The target is E7317_01275, a UPF0237 family protein from Clostridia; the sequence here may represent one domain of it.

Target sequence: MNEQKKAVVSILGADRKGIIAAVTRVLYEYDVNILDISQTIVSGLFSMILIADISSEHCVFEELKNSLTALGEKLNVQIRIQRSEIFEAMHQI

The site is a face of β-strands and their neighboring loops, where an 82-residue minibinder lays its first and third helices.

Starting binder: DEEVKALIILMQAIIEIIMQLASKNGGSKEALRLLKRMRKYFKRLEEEVDEEDEDLKKVIRFILKIFRIMIRILEKEEEKNQ

Folding the sequences together gives this model.
């Protein structure tokens, strides 16, 4: 049985305009579907958790991860992406 | 401010552990148990926080919402596996 591949994208940083738009543009470029998105702003801190479907054959995880990290540096926010996955590459050796 | 940030970082660490557990063969049950335990702890924390500390309550409720979403996802995975 093969399951939909899921990842969690986490953002933390000072609240600023355009974070959601910039993140979703990168996800679109990698053919990532957004399954759920929740955010809050508390004490000037922006936090967002996004549940993503990364099953697309066009989504190379290492490239997506690097693009999100670079975006975080550009926006001066922390962006992490977490999946179950590096074990999958190791299991096929 | 520091307390709010610390809770968000804790949530992110818990999510990381959950994702690692769920990646293992049959690990969805372990992940679900841990997440339900963490939800219980954060509900207790919400009850203990000063009624007037709106920021802290708001961030705890956000964390609980995220855990609820992840629990729903993991429960669907368990239904598929019976």
């Amino acid at each position: 049985m093969n399951e939909q591949k899921k990842a969690v994208v986490s953002i933390l940083g000072a609240d600023r305009k355009g974070i959601i738009a910039a993140v979703t543009r990168v996800l679109y470029e990698y053919d990532v579907n957004i399954l759920d998105i929740s955010q809050t702003i508390v004490s000037g801190l922006f936090s967002m958790i996004l549940i993503a479907d990364i099953s697309s054959e066009h989504c190379v995880f290492e490239e997506l991860k690097n693009s999100l990290t670079a975006l975080g540096e550009k926006l001066n926010v922390q962006i992490r992406i977490q999946r179950s996955e590096i074990f999958e590459a190791m299991h096929q050796i | 401010d520091e307390e709010v940030k610390a809770l968000i970082i804790l949530m992110q660490a818990i999510i990381e552990i959950i994702m690692q557990l769920a990646s293992k063969n049959g690990g969805s049950k372990e992940a679900l148990r841990l997440l339900k335990r963490m939800r219980k702890y954060f509900k207790r924390l919400e009850e203990e926080v000063d009624e007037e500390d709106e920021d802290l309550k708001k961030v705890i409720r956000f964390i609980l919402k995220i855990f609820r979403i992840m629990i729903r996802i993991l429960e669907k995975e368990e239904e598929k596996n019976q």

Helix 1 runs past target L45, L12, V8 and Q82, while helix 3 crosses from V42 over I49 and I51 toward K6. Nothing here is measured: the structures are computed, and every statement about binding is a prediction drawn from them. Each mutant is built on the best design so far, the parent, and compared with it.

## F62W and I69M

The bottom line on F62W with I69M is much better predicted binding. Both sit on helix 3. Binder F62 lies over target S38, Q39, T40 and S47; tryptophan keeps these, reaches M48 and I49, and hydrogen-bonds to S38. M69 retains the isoleucine's contact with target D36 and extends to I51. A larger ring with an NH donor plausibly suits this partly polar surface, though the credit belongs to the pair. This mutant becomes the parent.

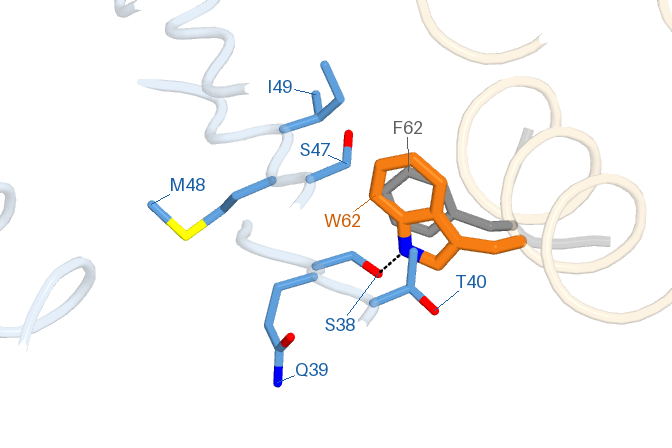
F62W, with the old side chain gray, the new one orange, and target S38, Q39, T40, S47, M48 and I49 blue. Here and below, any dashes link polar atoms that lie close in one sampled model; the text follows the consensus of the predictions, so the two can differ.

## S23N and K58R

According to the model, S23N with K58R decreases binding. On helix 1, N23 still hydrogen-bonds to target S84, and on helix 3, R58 keeps the lysine's contact with V42 and its bond to the I41 backbone. Neither swap clearly explains the drop, although binder M19 loses touch with target Q82 and S84. The parent stays.

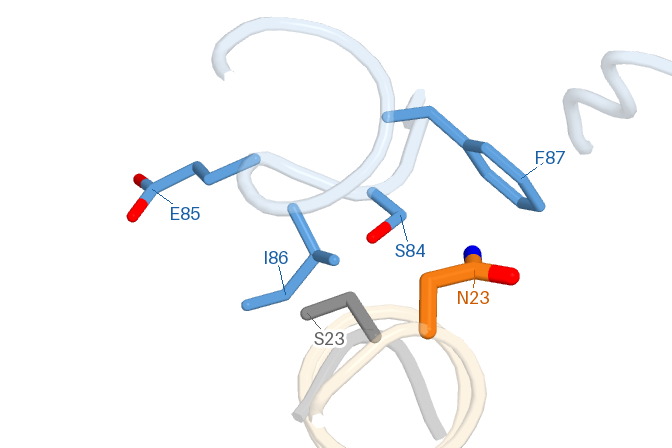
S23N beside target S84, E85, I86 and F87.

## K58Y and R72Y

For this binder, K58Y with R72Y is predicted to hinder binding badly. Y58 stays against target V42 but trades the I41 backbone hydrogen bond for one to T40. Farther along helix 3, R72 only grazes target D36, and Y72 has no lasting partner. Rigid rings may be poor substitutes for these flexible, charged side chains. Neither edit is kept.

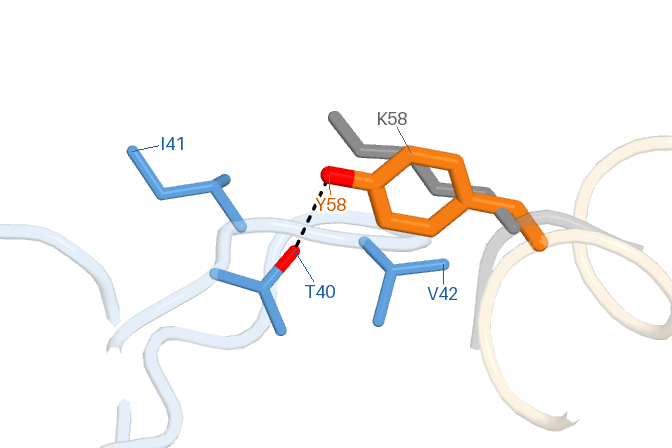
K58Y beside target T40, I41 and V42.

## M11W and I66E

Per the model, M11W with I66E probably impairs recognition severely. In the parent, M11 on helix 1 and I66 on helix 3 both rest against target I49. The mutant cannot be placed reliably, so its contacts are unknown. Crowding from tryptophan or burial of glutamate's charge beside a hydrocarbon could each be responsible. The parent stands.

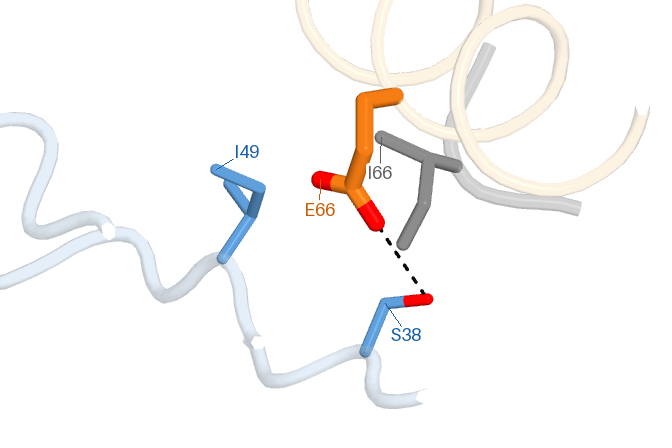
I66E with target S38 and I49.

## I73F

In terms of predicted binding, I73F is an improvement over the parent. Like the isoleucine, this helix 3 phenylalanine lies against target K6 and I51. Around it, binder V59 picks up target V42, M70 picks up V8, and R72 forms a salt bridge with D36. The broader ring probably seats the helix better on the sheet, and it is carried forward.

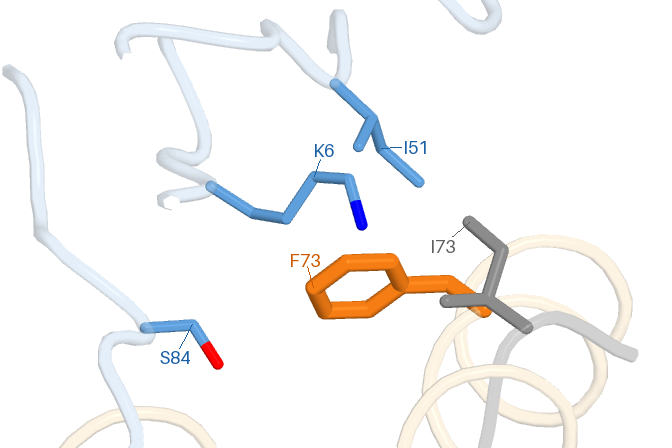
I73F beside target K6, I51 and S84.

## Q12H and K76E

Per the model, Q12H with K76E probably boosts affinity. On helix 1, Q12 touches target S10, whereas histidine lies against L12 and hydrogen-bonds to S47. On helix 3, K76 has no stable partner, while glutamate pairs with target K6. Binder I8 also moves from target L12 to L45, and E16 gains a backbone hydrogen bond to Q82. Both substitutions make chemical sense, and both enter the parent.

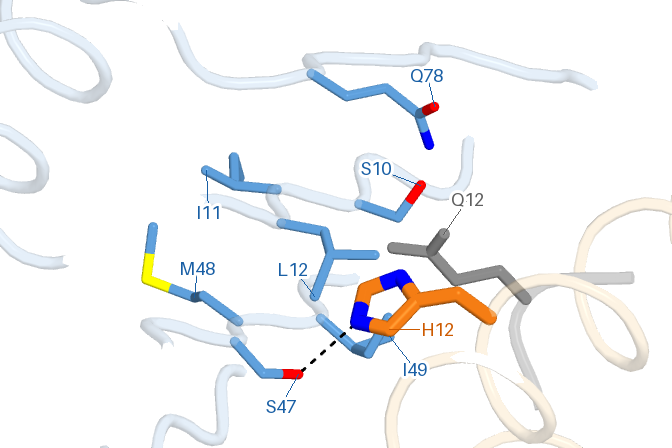
Q12H among target S10, I11, L12, S47, M48, I49 and Q78.

## V59A

The upshot of V59A is essentially unchanged predicted binding. Shortening this helix 3 side chain removes its contact with target V42, but binder D55 now touches V42 and hydrogen-bonds to S43, which may compensate. With nothing gained, the parent keeps valine.

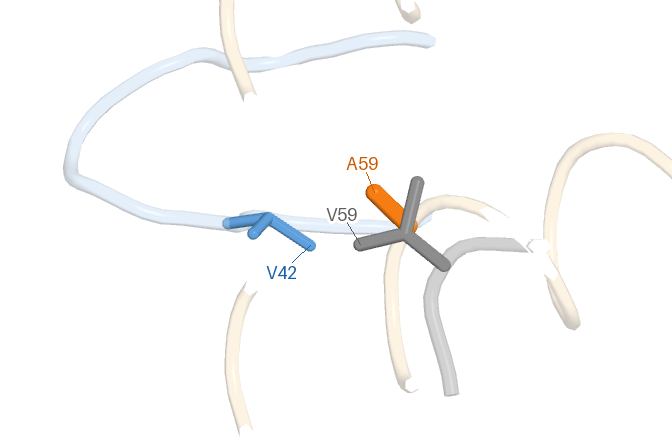
V59A beside target V42.

## M19Q

According to the model, M19Q weakens binding. This helix 1 methionine touches target V8, Q82 and R83, and glutamine loses R83. Binder M11 and I15 also let go of target I49, and E16 loses its bond to Q82. An amide of similar length is probably a poorer neighbor for V8 than a nonpolar thioether, loosening the helix. Methionine stays.

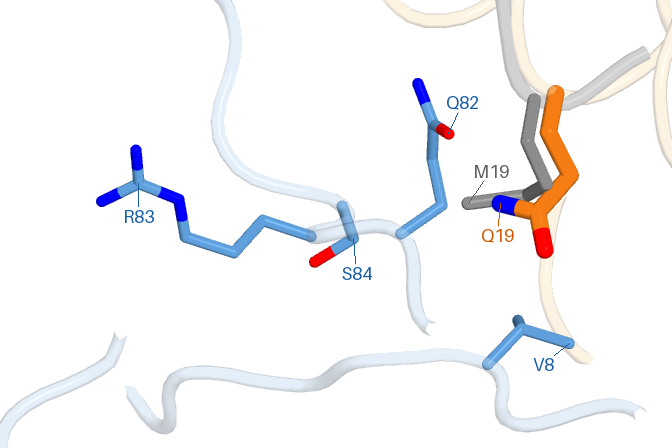
M19Q beside target V8, Q82, R83 and S84.

## I9T and F73S

For this binder, I9T with F73S is expected to hurt binding. Position 9, on helix 1, only brushes target L12 with either side chain. The bigger change is at 73: serine hydrogen-bonds to target K6 but gives up the ring's packing against K6, V8 and I51, and binder M70 loses V8 too. The polar bonds seem not to repay that loss, although I9T may contribute. Both edits are dropped.

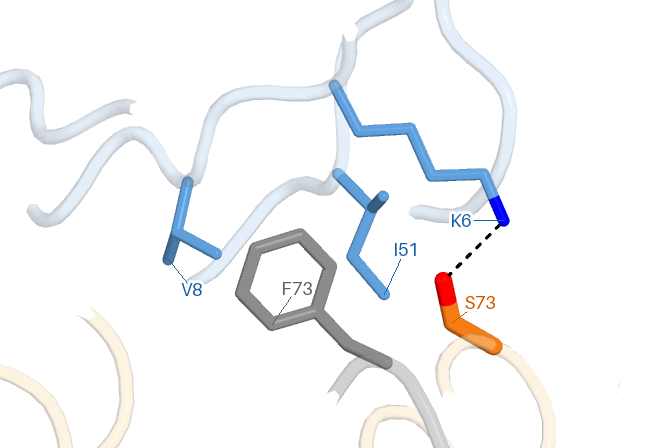
F73S beside target K6, V8 and I51.

## S23G

Per the model, S23G probably leaves recognition intact. In this parent, binder S23 merely skims target R83 and E85, and glycine is similarly peripheral, so the hydroxyl appears to contribute little. The parent is unchanged.

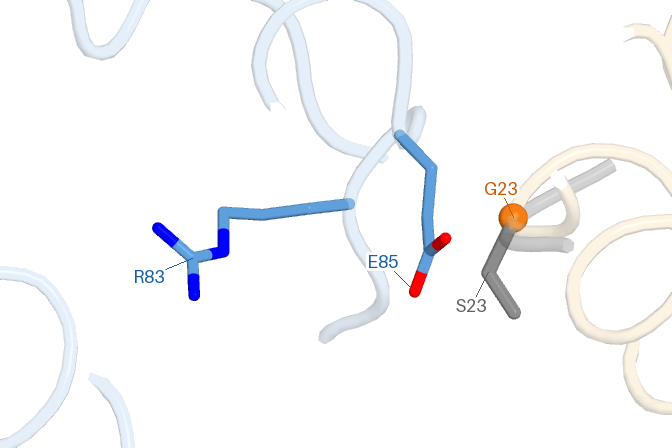
S23G near target R83 and E85.

## K65R and E76A

In predicted binding, K65R with E76A is neither a gain nor a loss. On helix 3, K65 grazes target S38 and arginine finds no regular partner. Alanine at 76 removes the salt bridge to target K6. That bridge therefore looks dispensable, hinting that Q12H supplied more of the earlier gain, though neither edit is tested alone. The parent is retained.

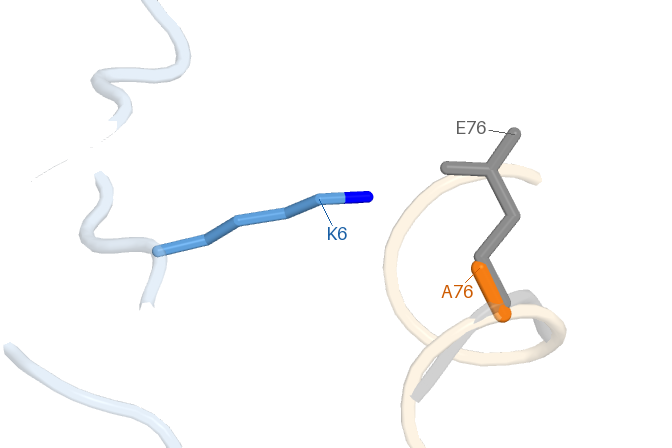
E76A beside target K6.

## D1K and N81G

Per the model, D1K with N81G probably lowers affinity. The backbone of binder D1, in the N-terminal loop, hydrogen-bonds to target S43, which K1 only brushes. At the end of helix 3, glycine loses the asparagine's faint contact with target I86 and M90. Such peripheral changes explain little, though a positive charge at a helix's start and a glycine within one can both be destabilizing. Neither is adopted.

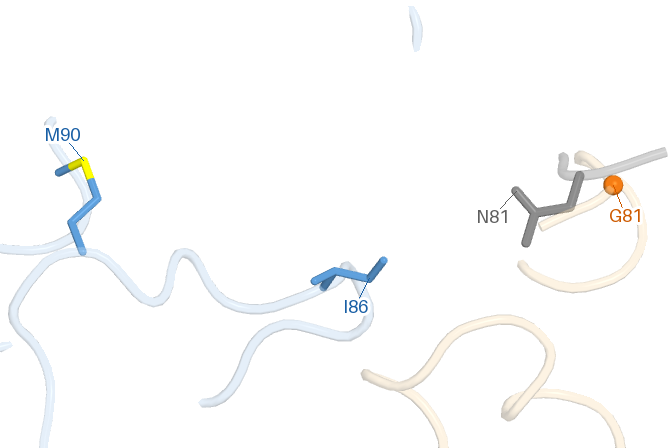
N81G near target I86 and M90.

## K5S and I15M

The net result of K5S with I15M is poorer predicted binding. Both are on helix 1. K5 lies along target S43 and L45, which serine hardly reaches, while I15 rests on I49 and methionine makes only glancing contacts. Binder E16 also loses its bond to target Q82. Thinner packing at either position could account for the decline, and the parent stays.

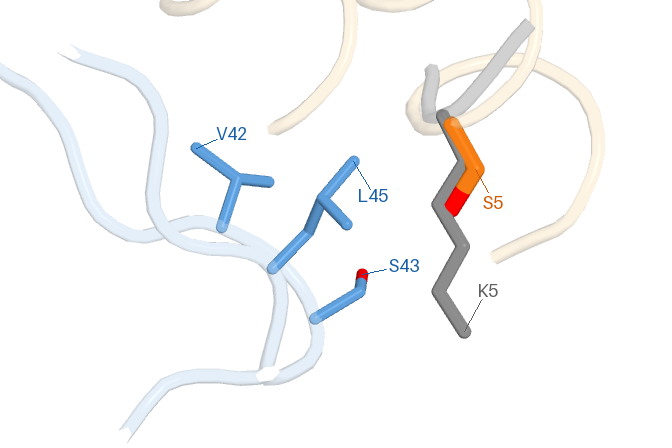
K5S beside target V42, S43 and L45.

## H12T and A22S

According to the model, H12T with A22S greatly decreases binding. Threonine loses the histidine's contact with target L12 and its hydrogen bond to S47, and the binder shifts on the sheet. Position 22, later in helix 1, stays marginal near target S84. Loss of histidine is the likelier cause, since threonine seems too short to span the same residues. Both edits are discarded.

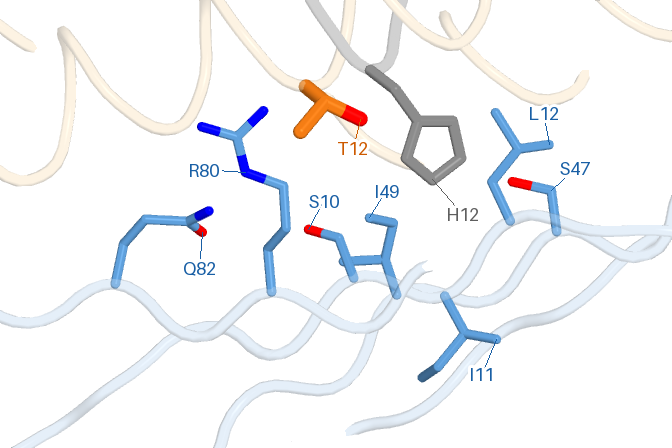
H12T among target S10, I11, L12, S47, I49, R80 and Q82.

## H12W and M69V

For this binder, H12W with M69V is predicted to hinder binding severely. Tryptophan spreads over target S10, I11, L12, Q78 and R80 but loses the S47 hydrogen bond, and again the binder shifts. Valine at 69 keeps target D36 but falls short of I49 and I51. Position 12 may need a particular fit more than bulk, though the shortened 69 could matter as much. The parent stands.

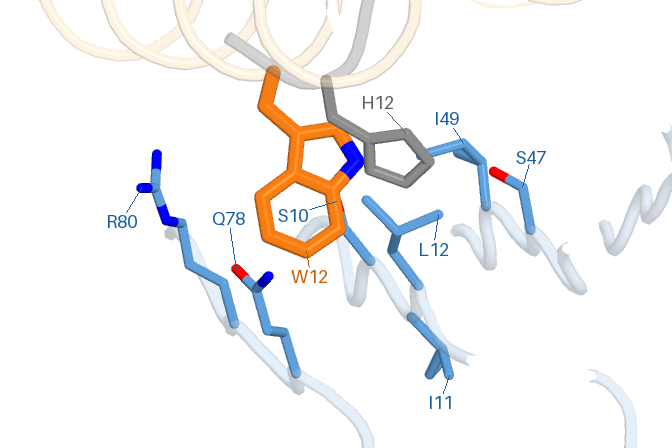
H12W among target S10, I11, L12, S47, I49, Q78 and R80.

## V59A and R72K

Per the model, V59A with R72K probably leaves recognition about the same. Binder A59 again loses target V42, which K58 now contacts, and K72 lacks the arginine's salt bridge to D36. Since V59A alone is neutral, this bridge also seems to add little. Neither edit is carried forward.

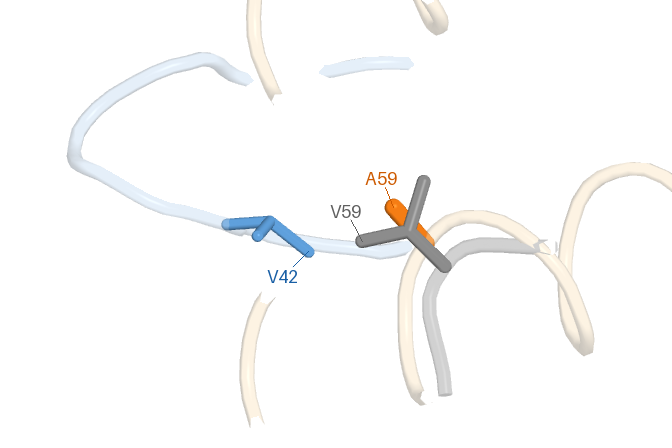
V59A next to target V42.

## R72K and F73I

In terms of predicted binding, R72K with F73I is a step backward. The bridge to target D36 disappears again, and isoleucine at 73 holds I51 but loses K6 and V8. Binder M69 also leaves target I49. Because R72K was tolerated alongside V59A, and I73F helped alone, the missing ring is the probable cause. The parent keeps both residues.

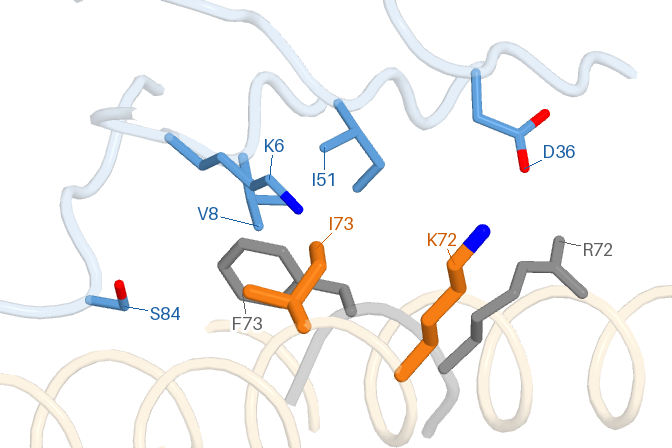
F73I and R72K with target K6, V8, D36, I51 and S84.

## I8L and N81Q

Per the model, I8L with N81Q probably raises affinity. On helix 1, I8 touches target L45, while leucine also reaches L12 and S47. Nearby, binder H12 gains a hydrogen bond to the target's I11 backbone. Q81 loses the asparagine's slight contact with target I86 and M90. Leucine, branching farther from the backbone, may fit this patch better, though glutamine could help by favoring a helix. This mutant becomes the parent.

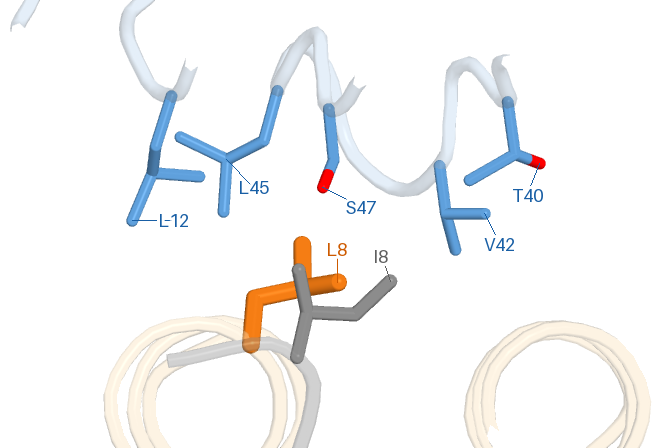
I8L among target L12, T40, V42, L45 and S47.

## K5I and S23N

The bottom line on K5I with S23N is little change in predicted binding. Binder I5 rests on target L45 as lysine does. N23 turns the serine's fleeting contacts into hydrogen bonds with the target's R83 and E85 backbone, but binder H12 loses its bond to I11, so the changes may offset. This tolerance casts some suspicion on K58R in the earlier pairing, albeit on a different parent. Neither edit is kept.

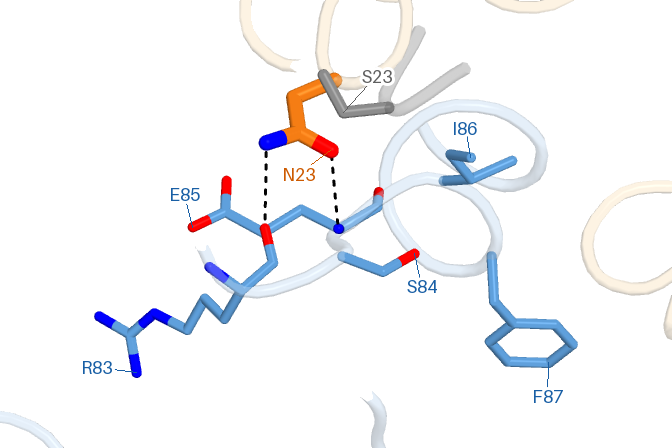
S23N beside target R83, S84, E85, I86 and F87.

## What the target wants

The best design is the I8L and N81Q mutant, which also carries Q12H, F62W, I69M, I73F and K76E. Its modeled interface is confident, and its predicted binding is far better than the starting binder's.

Final binder: DEEVKALLILMHAIIEIIMQLASKNGGSKEALRLLKRMRKYFKRLEEEVDEEDEDLKKVIRWILKIFRMMIRFLEEEEEKQQ

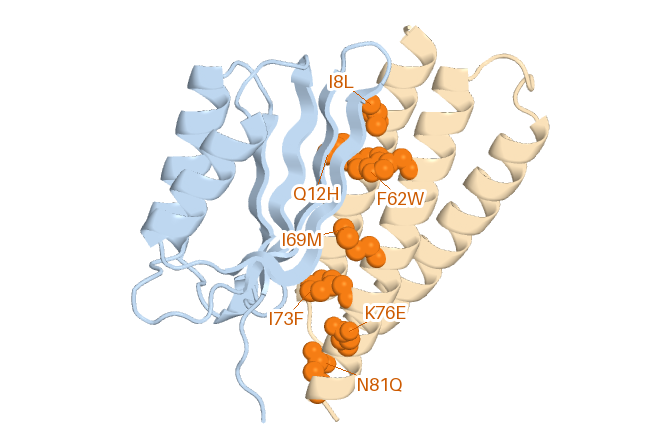
The final complex, with the target pale blue, the binder pale orange, and side chains that differ from the start as orange spheres.

The predictions favor nonpolar cover across the target's V8, I49 and I51, supplied by binder M11, M19, I66, M69, M70 and F73. Single edits give the clearest support to an aromatic ring at 73 and to methionine over glutamine at 19. Paired edits point to tryptophan at 62, bonding to target S38; histidine at 12, bonding to S47 and the I11 backbone; and leucine at 8, between L12 and L45. Lysine at 58, beside target I41 and V42, looks worth keeping.

Binder positions 23 and 59 appear forgiving, and the salt bridges from 72 and 76 each seem optional. The predictions argue against shrinking 69 or 73, putting threonine or tryptophan at 12, and bringing extra bulk and charge together against target I49. On this sheet, added hydrogen bonds do not appear to make up for lost nonpolar packing.